Antibody Fv design against a clostridial DUF4258 protein

The target is a DUF4258 domain-containing protein from Clostridia, possibly one domain of a longer chain. Its site spans helices, strands and adjoining loops, mixing hydrophobic and charged side chains.

Target: MGNYIIPTEHAVKRYQERVRMMNPGKAQNAIIEGVKHSRLIALTRYGGREIRENKGIVFVCEMHGNELYVITVLISQVDLRFVV

Starting Fv: VH: QITLKESGPTLVKPTQTLTLTCTFSGFPYSLSLIIVSWIRQPPGKALEWLASILPNDGTRNNPSLKSRLTVTKDTSKNQVVLTMTNMDPVDTATYYCARRYFESGRGVFLDVWGQGTLVTVSS VL: DIQMTQSPSSLSTSVGDRVTITCRASQGIEKYLAWYQQKPGKAPKLLIYAADRLQSGVASRFSGSGSGTDFTFTISSLQPEDVATYFCQQYRKSVFTFGQGTKLEIK

In silico complex, binder last:
């Protein structure tokens, strides 16, 4: 992945709530590193949306140009049909 | 709710380095997440995107100007700083900072702009 | 880079008239297009995003349409306060590019 990874405010909030409380800057960096080392597990029928996973953390992403926006963060066990 | 304001010199000499500051106010969240673009407009001409600063200090520079531009963010001062080296009279323009906003399913756009600051490059 | 070509470059028309401005991209940009209004001496103001979505607080007489390479901006009934230059901008690629602008005047 040679694209820029851009966490949204919503994704940072969800990371803090669902994964670990930390300051927003640290959460932002944790999301970027998680996505950088993630595997692609699904592409949605709407195009541009990528579902990625790293160490039980699911990242819902949306590609715009060569910028990958992280929309939200989920914990594994979530049925991926609900994120599309 | 967020507002932006550009500040810096209004006159620079050819070859000098321009430094402009974009100051935010009314921001409800961590400024590490704000995405700011710098855009300029020569008198009577089209807007030209210069650079953007992204989360994790990522930057995107216009390829035609890439070596001349540096953008940094100082969240403690609510500021984004543009530095542009080797100024030339053709760089005379109004310089704007603007906030990039992302809406899932809709894309990315510049929804809040500063008022702009005219920078004249002349001897 | 994606070139944005606007037409016309200037337009003079009457209050109440329908105004149409077009923008063409040199390659497909899907719906990643915005329209801005810039009044003399002021910063650009976002009117339309995603080709056809009205920004909050923008009058309903403004609209946009199109997808791919051909886009249209419309003022359904021109008002005196609409004197401005109008720009399109693509954001499909990270190198943002703007149309050259359309200067709109009232006769």
């Amino acid at each position: 992945m040679g694209n820029y990874i851009i966490p949204t405010e919503h994704a940072v909030k969800r990371y803090q709530e669902r994964v670990r409380m930390m300051n927003p800057g640290k959460a932002q960096n944790a999301i970027i590193e998680g996505v950088k080392h993630s595997r692609l597990i699904a592409l949605t029928r709407y195009g541009g949306r990528e579902i990625r996973e790293n160490k039980g953390i699911v990242f819902v992403c949306e590609m715009h140009g060569n910028e990958l926006y992280v929309i939200t963060v989920l914990i594994s066990q979530v049925d991926l049909r609900f994120v599309v | 709710q967020i507002t932006l304001k550009e500040s810096g010199p209004t006159l620079v000499k050819p070859t000098q380095t321009l430094t402009l500051t974009c100051t935010f106010s009314g921001f409800p969240y961590s400024l590490s997440l704000i995405i700011v673009s710098w855009i300029r407009q020569p008198p009577g001409k089209a807007l030209e995107w210069l650079a953007s600063i992204l989360p994790n200090d990522g930057t995107r520079n216009n390829p035609s100007l890439k070596s001349r531009l540096t953008v940094t963010k100082d969240t403690s001062k609510n500021q984004v700083v543009l530095t542009m080296t080797n100024m030339d009279p053709v760089d005379t323009a109004t310089y704007y900072c603007a906030r990039r906003y992302f809406e899932s399913g809709r894309g990315v756009f510049l929804d809040v702009w500063g008022q702009g600051t005219l920078v004249t490059v002349s001897s | 880079d994606i070139q944005m070509t606007q037409s016309p470059s200037s337009l003079s028309t009457s209050v109440g008239d329908r105004v149409t401005i077009t923008c063409r991209a040199s390659q497909g940009i899907e719906k990643y297009l915005a329209w801005y209004q810039q009044k003399p001496g002021k910063a650009p103001k976002l009117l339309i995003y995603a080709a056809d979505r009205l920004q909050s607080g923008v009058a309903s007489r403004f609209s946009g349409s199109g997808s791919g390479t051909d886009f249209t901006f419309t003022i359904s009934s021109l008002q005196p306060e609409d004197v401005a230059t109008y720009f399109c901008q693509q954001y499909r690629k990270s190198v943002f590019t703007f149309g050259q602008g359309t200067k709109l005047e009232i006769k």

Numbering is sequential along each chain. Every complex here is modeled and every binding outcome predicted, with nothing measured.

The first candidate puts histidine in place of light-chain Arg92, a CDR-L3 residue that grazes target Gly65. The swap is predicted to be beneficial and joins the working design. The histidine makes no lasting contact, but neighboring light-chain Tyr91 now packs against target Glu67 and hydrogen-bonds to it, while heavy-chain Val108 eases off target Tyr69. The benefit may therefore be indirect.

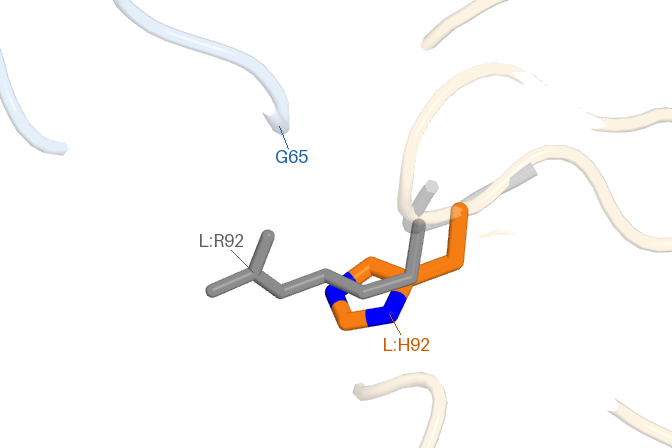
Histidine (orange) in place of light-chain Arg92 (gray), with target Gly65 (blue). In every panel, a dashed line is a polar contact in that particular model; the text counts only contacts that most of the models share.

Next come serine in place of heavy-chain Leu33, which rests on target Glu9, Val12 and Gln28 from CDR-H1, and threonine in place of heavy-chain Gly107, which has no steady contact in CDR-H3. Predicted binding is much weaker. Thr107 reaches target His64, but Ser33 only brushes the helices, and heavy-chain Tyr29 and Ser30 leave target Pro24. Serine is probably too small and polar for this patch, though either swap could be responsible.

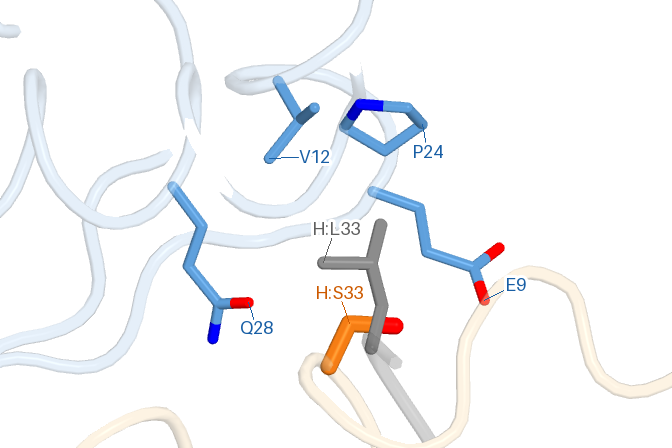
Serine in place of heavy-chain Leu33, with target Glu9, Val12, Pro24 and Gln28.

Leucine in place of heavy-chain Arg60 is paired with asparagine in place of light-chain Arg53. The former arginine, in CDR-H2, lies against target Tyr4, hydrogen-bonds to target Asn66 and forms a salt bridge with target Glu67; the latter, in CDR-L2, has no stable contact. The pair is expected to enhance affinity, and both swaps are carried forward. Leu60 keeps only the Tyr4 packing, Asn53 stays clear, light-chain Ser94 gains a hydrogen bond to target Glu67, and heavy-chain Tyr29 gains one to the backbone of target Lys13. The salt bridge appears dispensable, but neither swap can be credited alone.

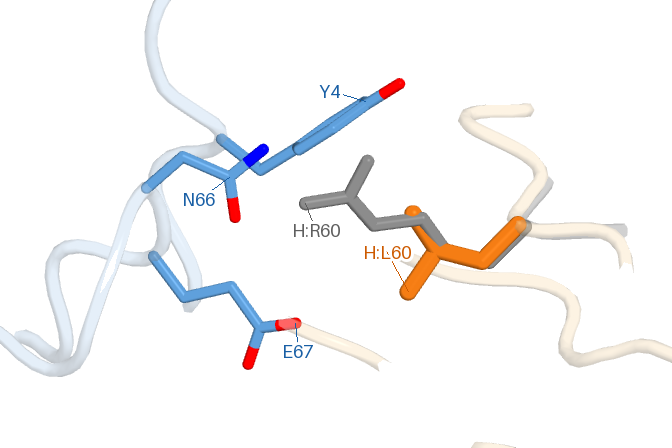
Leucine in place of heavy-chain Arg60, with target Tyr4, Asn66 and Glu67.

The next candidate has isoleucine in place of heavy-chain Ser30, which skims target Glu9, and asparagine in place of light-chain Tyr32, which sits against target His64 from CDR-L1. It is predicted to be strongly damaging. Ile30 covers target Glu9, Val12 and Pro24, but heavy-chain Leu33 loses that proline, and Asn32 hardly reaches the histidine. Lost aromatic packing or crowding in CDR-H1 could each account for this.

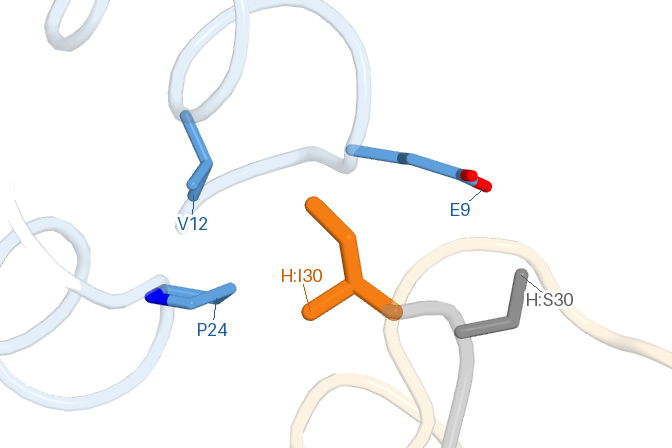
Isoleucine in place of heavy-chain Ser30, with target Glu9, Val12 and Pro24.

Valine in place of heavy-chain Thr59, which lightly touches target Tyr4, comes with phenylalanine in place of light-chain Tyr32, the partner of target His64. Predicted binding is weaker. Phe32 keeps that packing and the Val59 backbone bonds to target Tyr4, while heavy-chain Tyr29 loses its hydrogen bonds. Contacts at the swapped positions do not explain the decline.

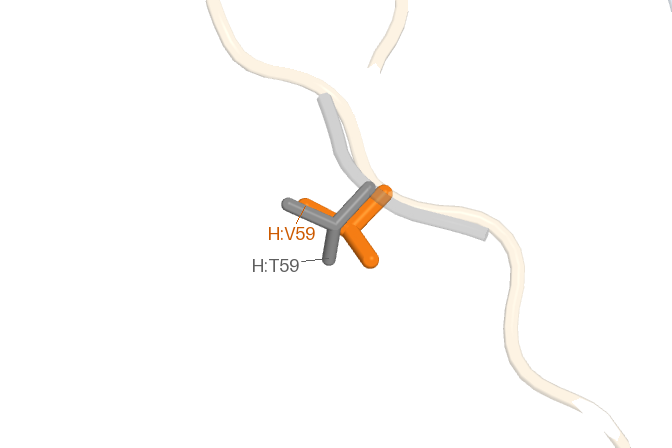
Valine in place of heavy-chain Thr59, with no target residue near enough to draw.

Glycine in place of heavy-chain Asp57 alters a CDR-H2 residue without a steady target contact. The swap is predicted to be highly deleterious. Glycine makes no contact either, yet heavy-chain Tyr29 loses its hydrogen bonds to target Lys13 and Gln16. Added flexibility may unsettle the loop, although the contacts cannot establish this.

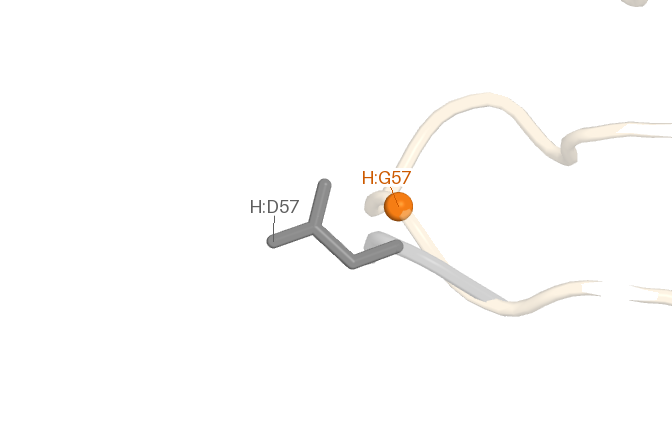
Glycine in place of heavy-chain Asp57, with no target residue in drawing range.

Valine in place of heavy-chain Tyr29 changes a CDR-H1 residue that packs against target Glu9, Lys13 and Pro24 and hydrogen-bonds to the target's Gln16 and Lys13 backbone. This is expected to reduce affinity. Valine holds none of these contacts, though the backbone of heavy-chain Ser32 finds target Gln28. The helical surface seems to favor tyrosine's reach and hydroxyl.

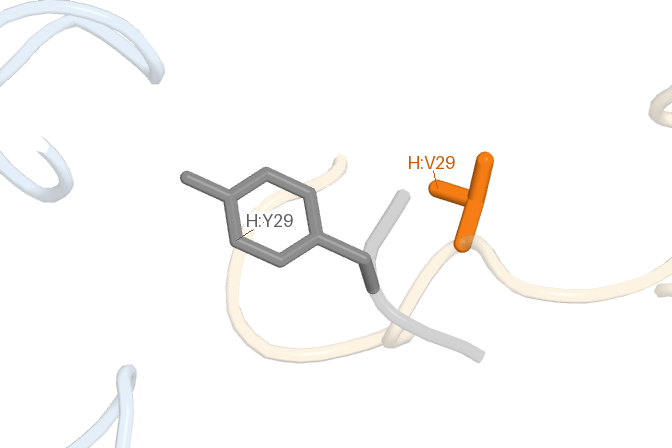
Valine in place of heavy-chain Tyr29, with the old binder laid onto the new pose and no target residue near enough to draw.

Alanine in place of heavy-chain Thr59, at the edge of target Tyr4, accompanies leucine in place of heavy-chain Gly105, whose backbone bonds to target Glu62 from CDR-H3. The combination is predicted to be neutral, and the working design stays as it is. Ala59 has no lasting contact, and Leu105 preserves the bond, plausibly because a backbone interaction needs no particular side chain.

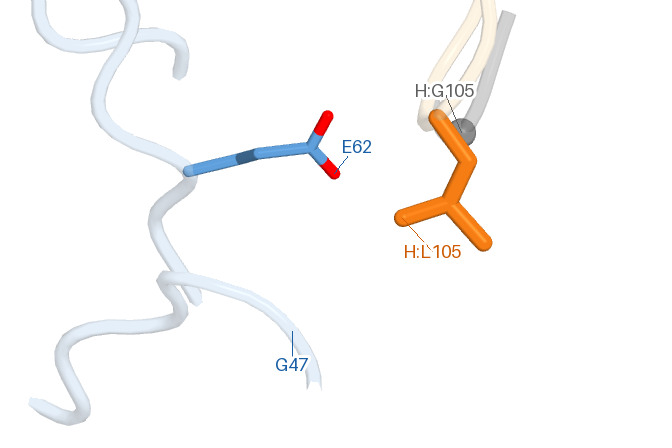
Leucine in place of heavy-chain Gly105, with target Gly47 and Glu62.

Another candidate carries alanine in place of heavy-chain Val36, which does not engage the target, and proline in place of heavy-chain Val108, which grazes target Tyr69. It is predicted to be deleterious. Pro108 packs against target His64 and Tyr69 and Ala36 remains apart, but heavy-chain Tyr29 loses target Lys13 and heavy-chain Leu33 loses target Pro24. Those losses may outweigh the new packing.

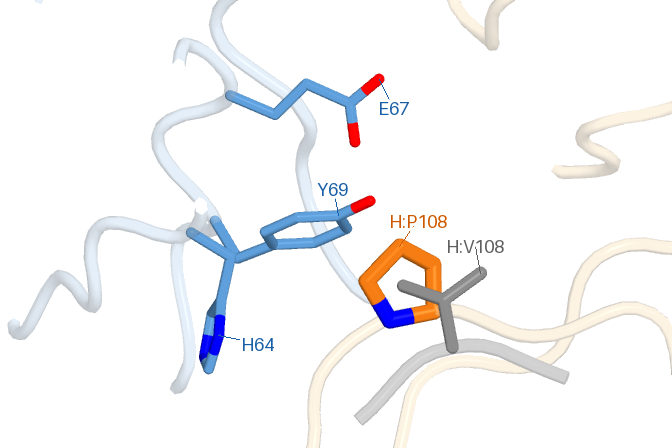
Proline in place of heavy-chain Val108, with target His64, Glu67 and Tyr69.

Glutamate in place of light-chain Lys93 reverses a CDR-L3 charge that has no regular target partner. Predicted binding is weaker. Glutamate also stays unpaired, and among several shifts elsewhere, heavy-chain Phe102 trades target His64 for Glu62. Longer-range repulsion from target Glu67 is conceivable, but no direct contact explains the result.

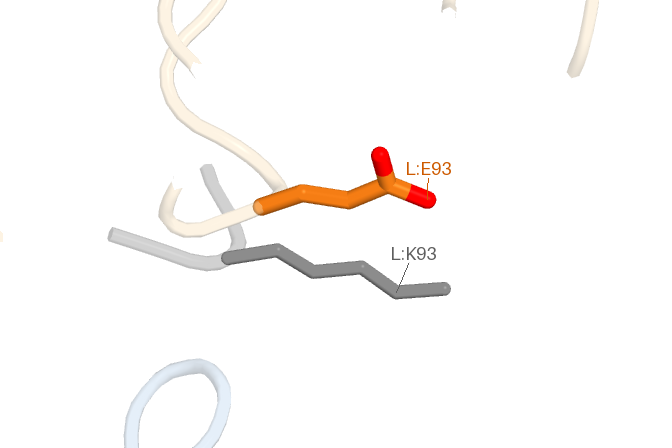
Glutamate in place of light-chain Lys93, with no target residue close enough to show.

Valine in place of heavy-chain Ile35, which brushes target Ile6, is combined with tyrosine in place of heavy-chain Leu54, which lies on target Tyr4 and Ile6 from CDR-H2. The pair is expected to reduce affinity sharply. Val35 packs against target Ile6, and Tyr54 keeps leucine's partners while adding a hydrogen bond to target Glu67. However, heavy-chain Tyr29 loses its hold on target Lys13 and Gln16. The larger ring may shift the binder off the helix, though its effect is not isolated.

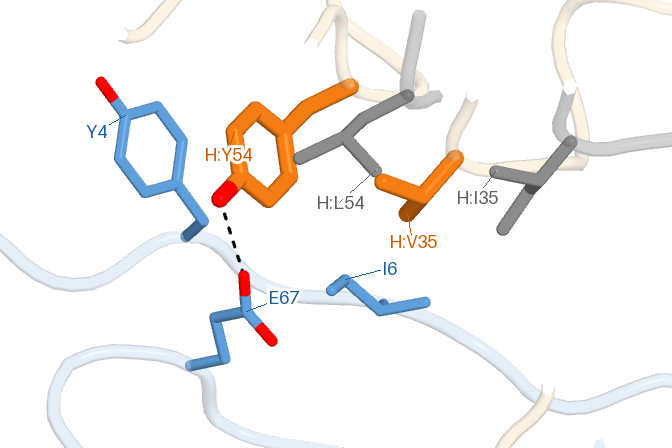
Tyrosine in place of heavy-chain Leu54 and valine in place of heavy-chain Ile35, with target Tyr4, Ile6 and Glu67.

Proline in place of heavy-chain Ser104 changes a CDR-H3 residue that hydrogen-bonds to target Arg49 and Glu62 and leans on target Ile71. The swap is predicted to be severely damaging. Proline retains only the packing. It has neither a hydroxyl nor a backbone NH, which likely makes it a poor partner for this charged pair, and its ring may also distort the loop.

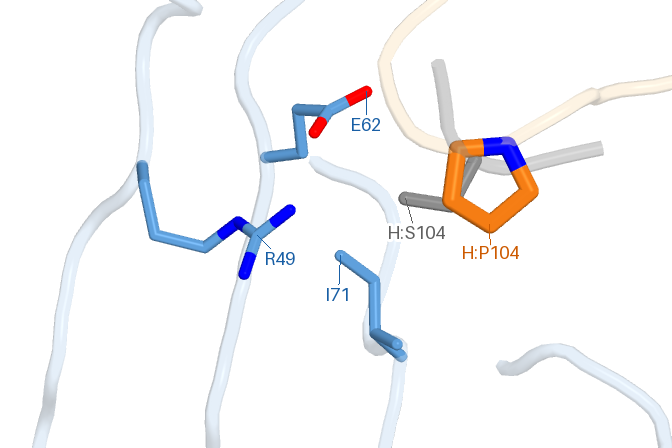
Proline in place of heavy-chain Ser104, with target Arg49, Glu62 and Ile71.

Next are leucine in place of heavy-chain Pro55, which meets target Ile6, Pro7 and Gln28 from CDR-H2, and arginine in place of heavy-chain Phe102, which sits among target Thr8, His64, Tyr69 and Ile71 from CDR-H3. Predicted binding is far weaker. The complex cannot be placed reliably, so new contacts are unknown. Either swap could plausibly disrupt close nonpolar packing.

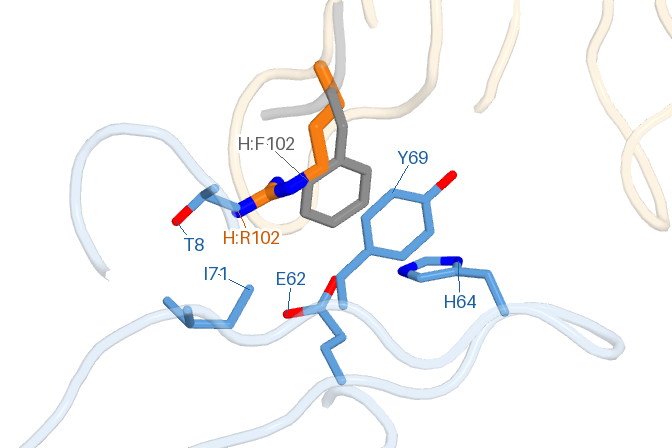
Arginine in place of heavy-chain Phe102, laid onto the earlier design's pose, with target Thr8, Glu62, His64, Tyr69 and Ile71.

Glutamate in place of heavy-chain Phe102 then changes that same ring alone. This is predicted to be strongly deleterious, again without a trustworthy binding geometry. Here the loss belongs to a single position. A charge is probably costly among these aromatic and aliphatic neighbors, especially a negative one near target Glu62.

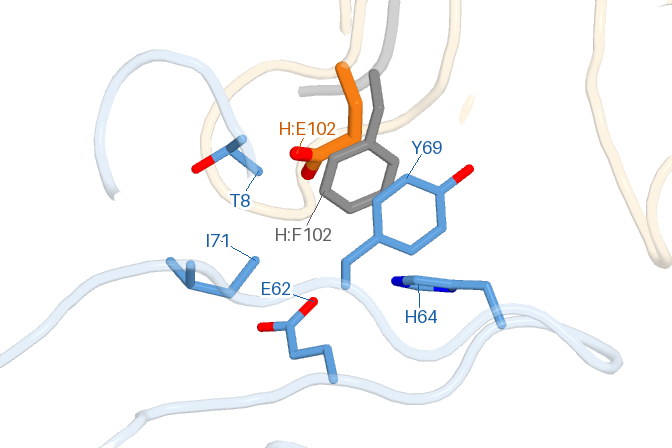
Glutamate in place of heavy-chain Phe102, with target Thr8, Glu62, His64, Tyr69 and Ile71.

Methionine in place of heavy-chain Leu54 returns to the residue covering target Tyr4 and Ile6. It is expected to reduce affinity. Methionine only skims target Ile6 and Glu67. Together with the tyrosine candidate, this suggests that leucine's compact, branched shape suits the strand surface.

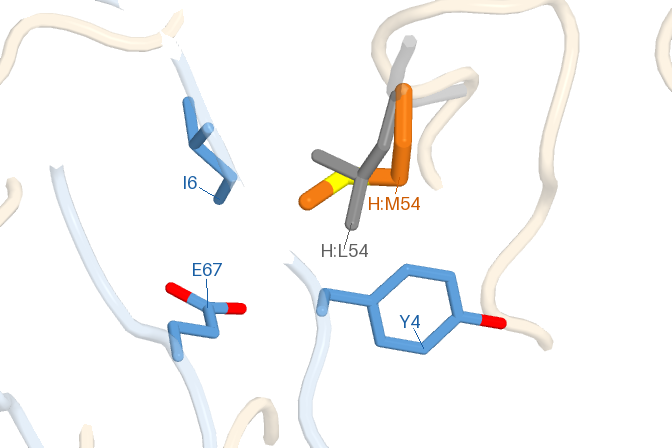
Methionine in place of heavy-chain Leu54, with target Tyr4, Ile6 and Glu67.

The best design overall is the third candidate, with histidine in place of light-chain Arg92, leucine in place of heavy-chain Arg60 and asparagine in place of light-chain Arg53. Its predicted binding is much stronger than that of the starting Fv, and confidence in its modeled interface is moderate.

Final Fv: VH: QITLKESGPTLVKPTQTLTLTCTFSGFPYSLSLIIVSWIRQPPGKALEWLASILPNDGTLNNPSLKSRLTVTKDTSKNQVVLTMTNMDPVDTATYYCARRYFESGRGVFLDVWGQGTLVTVSS VL: DIQMTQSPSSLSTSVGDRVTITCRASQGIEKYLAWYQQKPGKAPKLLIYAADNLQSGVASRFSGSGSGTDFTFTISSLQPEDVATYFCQQYHKSVFTFGQGTKLEIK

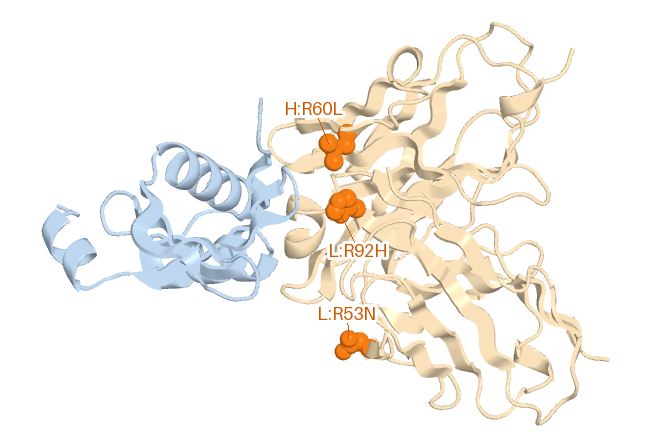
The whole final complex, with the target pale blue, the binder pale orange and side chains that differ from the start as orange spheres.

The predictions favor a binder that holds the target's helices and strands at once. On the helices, they favor a long, hydrogen-bonding aromatic at heavy-chain 29 and probably leucine at heavy-chain 33. On the strands, they favor phenylalanine at heavy-chain 102, a small hydrogen-bonding residue at heavy-chain 104, and leucine at heavy-chain 54. Leucine at heavy-chain 60 and tyrosine at light-chain 32 have support only from paired swaps. Target Glu67 keeps polar partners in heavy-chain Arg100 and light-chain Tyr91 and Ser94, none of which is varied here.

The predictions disfavor charge at heavy-chain 102, proline at heavy-chain 104, glycine at heavy-chain 57 and glutamate at light-chain 93, even though the latter two positions make no steady target contact. They also argue against adding local packing when it comes with a looser hold by heavy-chain Tyr29 and Leu33 on the helices.